# Editing a minibinder against the PUA domain of NSUN6

The target was the PUA domain of the human tRNA methyltransferase NSUN6: QCEAIVGAQCGNAVLRGAHVYAPGIVSASQFMKAGDVISVYSDIKGKCKKGAKEFDGTKVFLGNGISELSRKEIFSGLPELKGMGIRMTEPVY

The starting design was a minibinder of 78 residues: QSFIDQLAEKYKGQRMNGGERFFSFLLAIAEKYDDETFDRVMNRMRARFKVGGPLSASDFKGMSAEEIAEVFREALNQ

Predicted starting complex, target first:
Amino acid sequence: QCEAIVGAQCGNAVLRGAHVYAPGIVSASQFMKAGDVISVYSDIKGKCKKGAKEFDGTKVFLGNGISELSRKEIFSGLPELKGMGIRMTEPVY
Amino acid sequence: QSFIDQLAEKYKGQRMNGGERFFSFLLAIAEKYDDETFDRVMNRMRARFKVGGPLSASDFKGMSAEEIAEVFREALNQ
């Protein structure tokens, strides 16, 4: 299952019931497509590099969601693609 | 007053679920301690919760600030 890593500020928001907006996504699996079920984690130590395809460092699982955008769209830099990136469907809070 | 005691005091009166409290403590520990200490804490917590991979925020659901503080105290001292 594809994975996405969010920054800690985004992780806090998710734990309060928010969805994941595209700017909060630090890394996403190589082949993540819109409509995919995504395992969502938060980076803790800030060591995940923007645009990485995977991250083996310290992370905390936040739940599952459905991607609204592909990896390519999320990291495109296009300002019109800064809305919801992942809709949380199975949060763990 | 220890660092963990300060965190417990800071979060005891807040409307937070256990996952939010855990996450807040974890971020504070990551900021305060070096990587070696932080990694040791994480490994001890994974062993305590019998998790082979990343911890889940759900592992702390329903826990009070005091209960979470005790988990971190144990992980830091052992």
């Amino acid at each position: 299952q594809c994975e996405a890593i969010v920054g800690a500020q985004c992780g806090n928001a998710v734990l309060r019931g928010a969805h994941v907006y595209a700017p909060g996504i630090v890394s996403a699996s190589q082949f993540m497509k819109a409509g995919d079920v995504i395992s969502v984690y938060s980076d803790i130590k800030g060591k995940c590099k923007k645009g990485a395809k995977e991250f083996d460092g310290t992370k905390v699982f936040l739940g599952n969601g459905i991607s609204e955008l592909s990896r390519k769209e999320i990291f495109s830099g296009l300002p019109e693609l800064k809305g919801m990136g992942i809709r949380m469907t199975e949060p763990v809070y | 007053q220890s660092f963990i005691d300060q965190l417990a005091e800071k979060y005891k009166g807040q409307r937070m679920n256990g996952g939010e409290r855990f996450f807040s403590f974890l971020l504070a520990i990551a900021e305060k301690y070096d990587d070696e200490t932080f990694d040791r804490v994480m490994n001890r917590m994974r062993a305590r919760f019998k998790v082979g991979g990343p911890l889940s925020a759900s592992d702390f659901k329903g826990m009070s600030a005091e209960e979470i503080a005790e988990v971190f105290r144990e992980a830091l001292n052992q």

The site on the target included a helix running through Ala8, Asn12 and Leu15, a loop bearing Ile44, Lys45 and Lys47, and a strand from Lys59 to Leu62, with Val92 and Tyr93 nearby. The binder laid its second helix against the target's helix and Ile44, faced the loop lysines with its third helix, and ran a loop along the strand.

Nothing was measured in a lab: the structures were predicted, and each effect was judged from the modelled interface. A script chose the edits, making each variant from the best design so far, the incumbent.

## The binder's helices

The first variant, A30H, changed a second-helix alanine that only grazed target Ile44 and Lys45. Predicted binding stayed about the same, and the edit was not kept. The histidine rested against target Lys45, but binder Leu27 lost its contacts with target Ala8 and Ile44, so gains and losses may have cancelled.

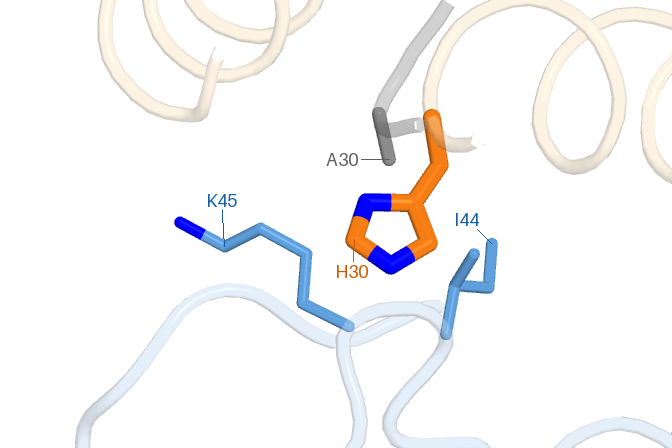
A30H beside target Ile44 and Lys45, with the old side chain in gray, the new one in orange and target residues in blue. Throughout, dashed lines are the polar contacts of just the one model drawn; the text goes by what most predictions agree on, which may be fewer bonds.

E70K reversed a charge in the binder's fourth helix, where the glutamate had no lasting contact with the target. The edit was computed to be neutral and was set aside. The lysine found no partner either, probably because it lay outside the interface.

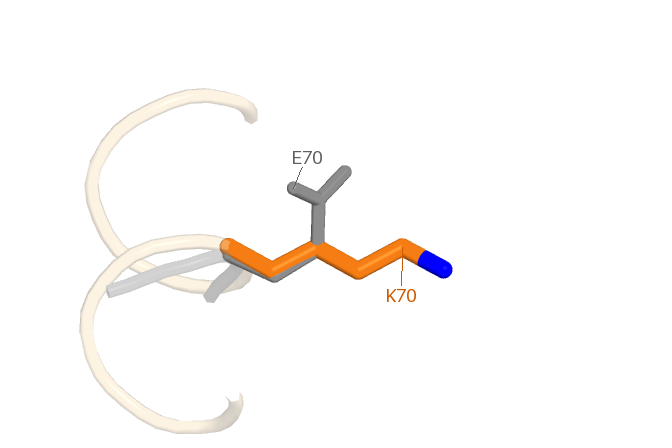
E70K, with no target residue near enough to be drawn.

E20K made the same reversal in the second helix, where the glutamate lay against target Leu15 and Arg16. It was predicted to impair binding and was dropped. The lysine still touched Leu15 but traded Arg16 for target Tyr93, and binder Asn17 lost its hydrogen bond to the Leu15 backbone. A positive charge may have been unwelcome so near the target's arginine.

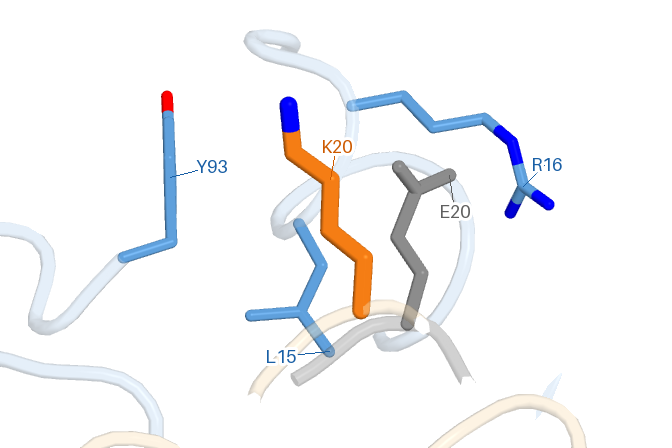
E20K with target Leu15, Arg16 and Tyr93.

F23L replaced a second-helix phenylalanine nestled among target Ala8, Gly11, Asn12, Leu15, Ser42, Ile44 and Val60. The change was expected to reduce affinity, so the starting design remained the incumbent. Leucine kept most of those neighbors but no longer reached Ala8 or Ser42, suggesting that it filled this hollow less well than the ring.

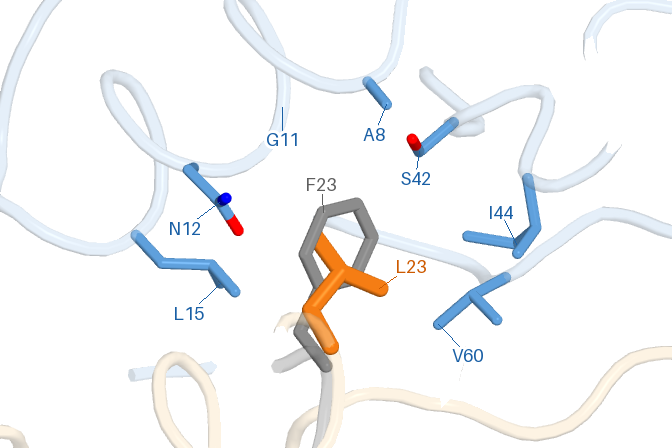
F23L among target Ala8, Gly11, Asn12, Leu15, Ser42, Ile44 and Val60.

## The binder's loops

A57V altered the loop along the target's strand, where the alanine made a backbone-to-backbone hydrogen bond with target Phe61. This variant was predicted to improve binding and became the incumbent. Valine preserved the bond and added side-chain packing against target Leu15, Leu62, Val92 and Tyr93. Covering that hydrophobic patch probably outweighed losses elsewhere, including the hydrogen bond from binder Asn17. A residue already held by its backbone is often well placed to bury extra surface at little cost in flexibility.

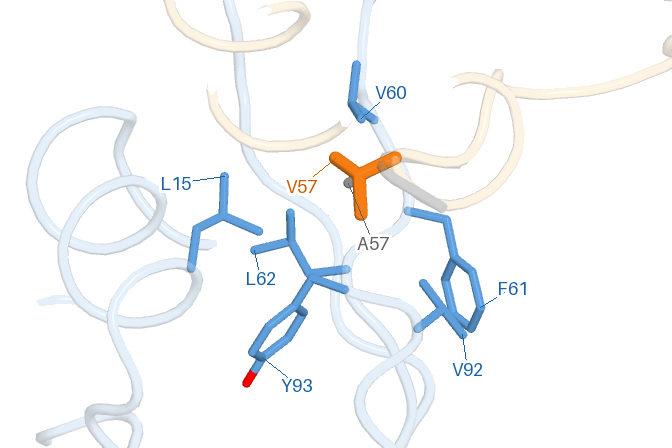
A57V with target Leu15, Val60, Phe61, Leu62, Val92 and Tyr93.

In the loop before the second helix, M16Q replaced a methionine that made no consistent contact with the target. Expected affinity hardly moved, and the incumbent stood. The glutamine merely brushed target Arg16, apparently too lightly to matter.

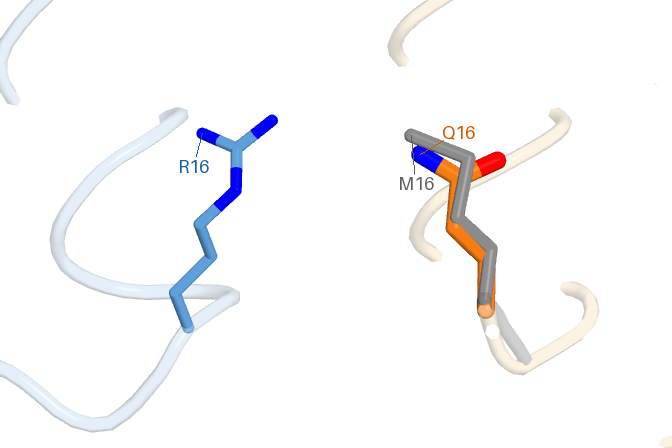
M16Q near target Arg16.

Back along the strand, L55V shortened another binder residue whose backbone was hydrogen-bonded to that of target Phe61. The computed effect was negligible, so leucine stayed. Valine made the same bond, which suggested that this position worked mainly through its backbone.

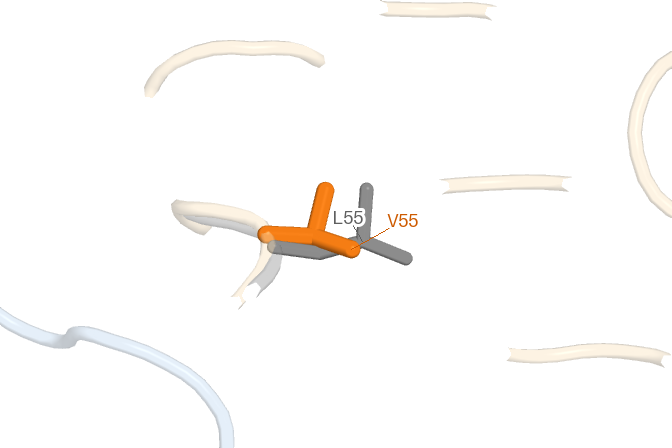
L55V, shown without target residues because none was close enough to draw.

## Around the target's Ile44 and Lys45

F38I removed a third-helix aromatic ring that lay against target Ile44, Lys45 and Thr58. It was computed to be slightly favorable and was carried forward with A57V. Isoleucine touched only Lys45, while binder Asp35 exchanged its salt bridge to that lysine for a backbone hydrogen bond. The smaller side chain may have let the helix settle differently, but the contacts did not clearly explain the gain.

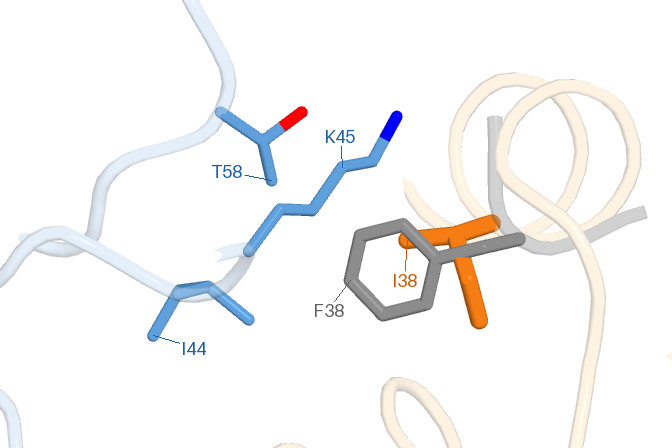
F38I with target Ile44, Lys45 and Thr58.

A30H was then tried on this incumbent, in which the alanine just skimmed target Ile44. Again predicted binding was essentially unchanged, and the edit was left behind. As before, the histidine met target Lys45 while binder Leu27 lost target Ile44, which looked like an even trade.

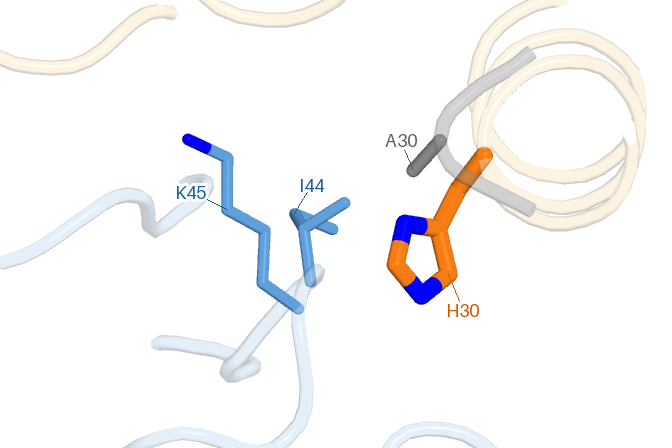
A30H next to target Ile44 and Lys45.

## The second helix and the flanking contacts

F22N+P54M changed a second-helix phenylalanine that touched target Val60 and a loop proline that sat against target Tyr41 and Lys59. The pair was predicted to impair binding severely and was discarded. The methionine retained the proline's partners, but the asparagine had no stable contact, and binder Phe23 and Leu26 both lost target Ile44. Stripping hydrophobic cover from Val60 could have been responsible, as could loosening a loop that proline had stiffened. Neither edit was tried alone.

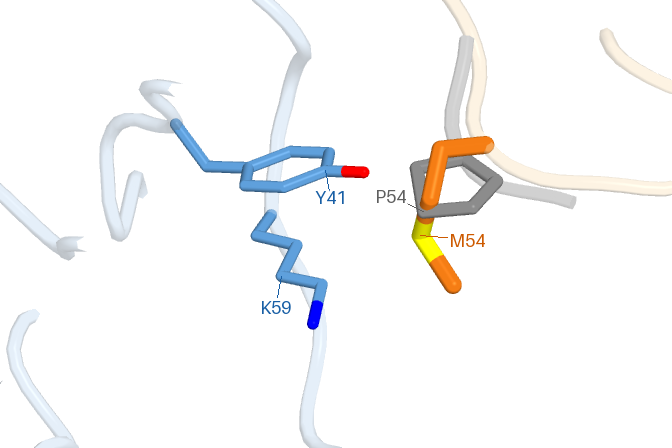
P54M with target Tyr41 and Lys59.

F23M revisited the binder phenylalanine that now contacted target Gly11, Asn12, Leu15, Ser42 and Ile44. Affinity was expected to remain about level, and the incumbent kept its ring. Methionine lay against target Leu15, Ile44 and Val60, while binder Val57 picked up contacts with target Val92 and Tyr93. The long, flexible side chain may have adapted well enough to the hollow's hydrophobic walls to stand in for phenylalanine.

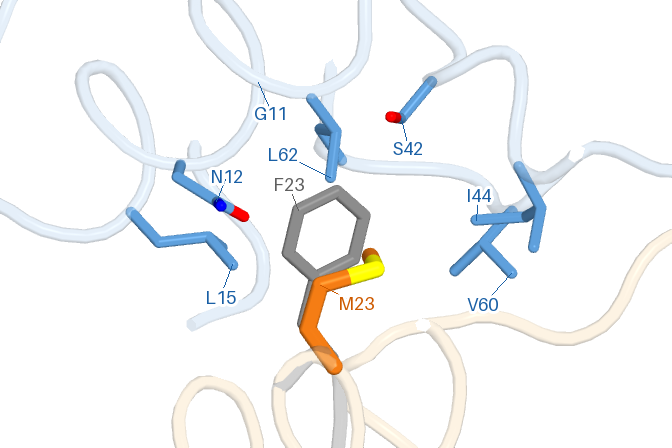
F23M among target Gly11, Asn12, Leu15, Ser42, Ile44, Val60 and Leu62.

L27R+M42Q put polar side chains in place of a second-helix leucine touching target Ala8 and Ile44 and a third-helix methionine touching target Thr58. Computed to be strongly unfavorable, the variant went no further. Arginine kept the leucine's partners and added a hydrogen bond to target Asn12, whereas glutamine only grazed target Thr58 and Lys59. Binder Phe22 also lost target Val60. The new bond may not have repaid the cost of pulling a charge out of water or giving up hydrophobic packing, though the two edits' effects could not be separated.

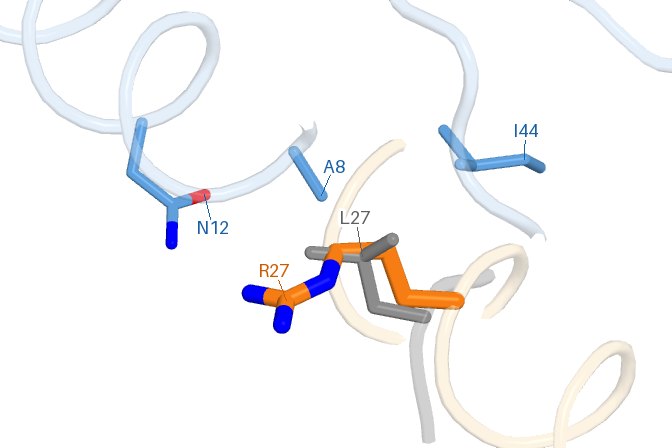
L27R with target Ala8, Asn12 and Ile44.

F23L came up again, this time with the ring contacting target Gly11, Asn12, Leu15, Ser42 and Ile44. Once more it was predicted to impair binding and was rejected. Leucine held on to Leu15 alone. Since methionine had been tolerated, the likely problem was leucine's shorter, branched shape rather than the loss of aromaticity itself.

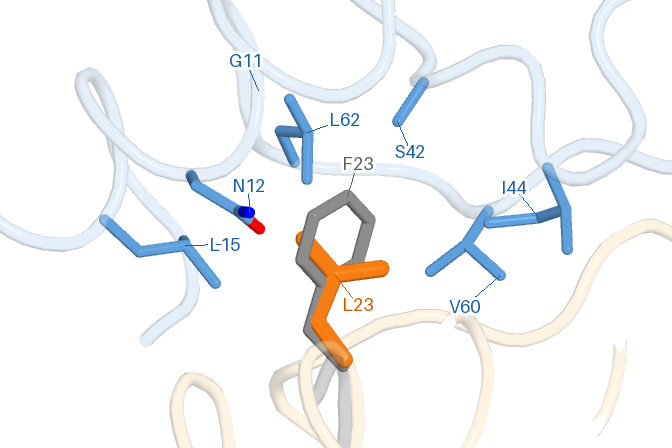
F23L among target Gly11, Asn12, Leu15, Ser42, Ile44, Val60 and Leu62.

## The rim by the target's Leu15 and Tyr93

N17S+E20Q changed a loop asparagine resting on target Tyr93 and the second-helix glutamate resting on target Leu15. Together they were expected to enhance affinity slightly, and both were kept. Serine stayed against Tyr93, and glutamine stayed against Leu15 while adding a hydrogen bond to its backbone. Binder Ser58 also gained contact with target Val92. Unlike glutamate, glutamine can donate a hydrogen bond to a backbone carbonyl, and unlike lysine it brings no positive charge toward target Arg16. That was a plausible reason, but no variant isolated either edit.

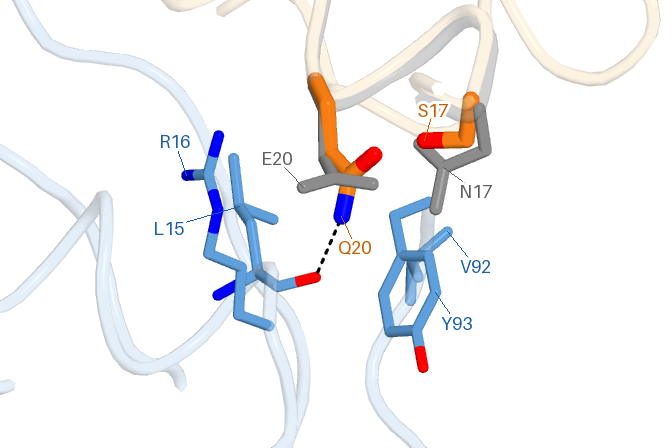
N17S+E20Q with target Leu15, Arg16, Val92 and Tyr93.

## The whole interface

The best design overall carried N17S+E20Q+F38I+A57V and was predicted to improve binding greatly over the start, with a confidently modelled interface.

Its sequence was: QSFIDQLAEKYKGQRMSGGQRFFSFLLAIAEKYDDETIDRVMNRMRARFKVGGPLSVSDFKGMSAEEIAEVFREALNQ

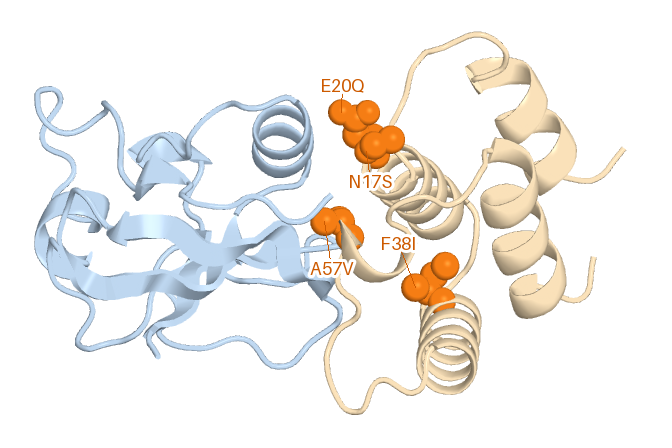
The final complex, with the target in pale blue, the binder in pale orange and the side chains changed by N17S+E20Q+F38I+A57V as orange spheres.

## What this target wants from a binder

The predictions favored a hydrophobic center with a long or broad side chain at binder position 23, beside target Leu15 and Ile44. Phenylalanine or methionine served there, while leucine fell short. Binder Phe22, Leu26, Leu27 and Met42 extended that surface over target Val60, Ile44, Ala8 and Thr58.

Along the target's strand, they favored a loop bonded to the backbone of target Phe61 through binder positions 55 and 57. Position 55 accepted leucine or valine. At 57, a valine reaching the patch around target Leu15 and Leu62 gave the clearest predicted gain.

At the edges, the models slightly preferred isoleucine to phenylalanine at binder position 38, and the neutral pair Ser17 and Gln20 to the original residues. Binder Asp35 and Asp39 complemented target Lys47 and Lys45, although neither was edited. The changes tried at binder positions 16, 30 and 70 made little difference.

Besides leucine at 23, the predictions argued against lysine at binder position 20, near target Arg16. They argued most strongly against F22N+P54M and L27R+M42Q, each of which included a polar replacement within the binder's hydrophobic face.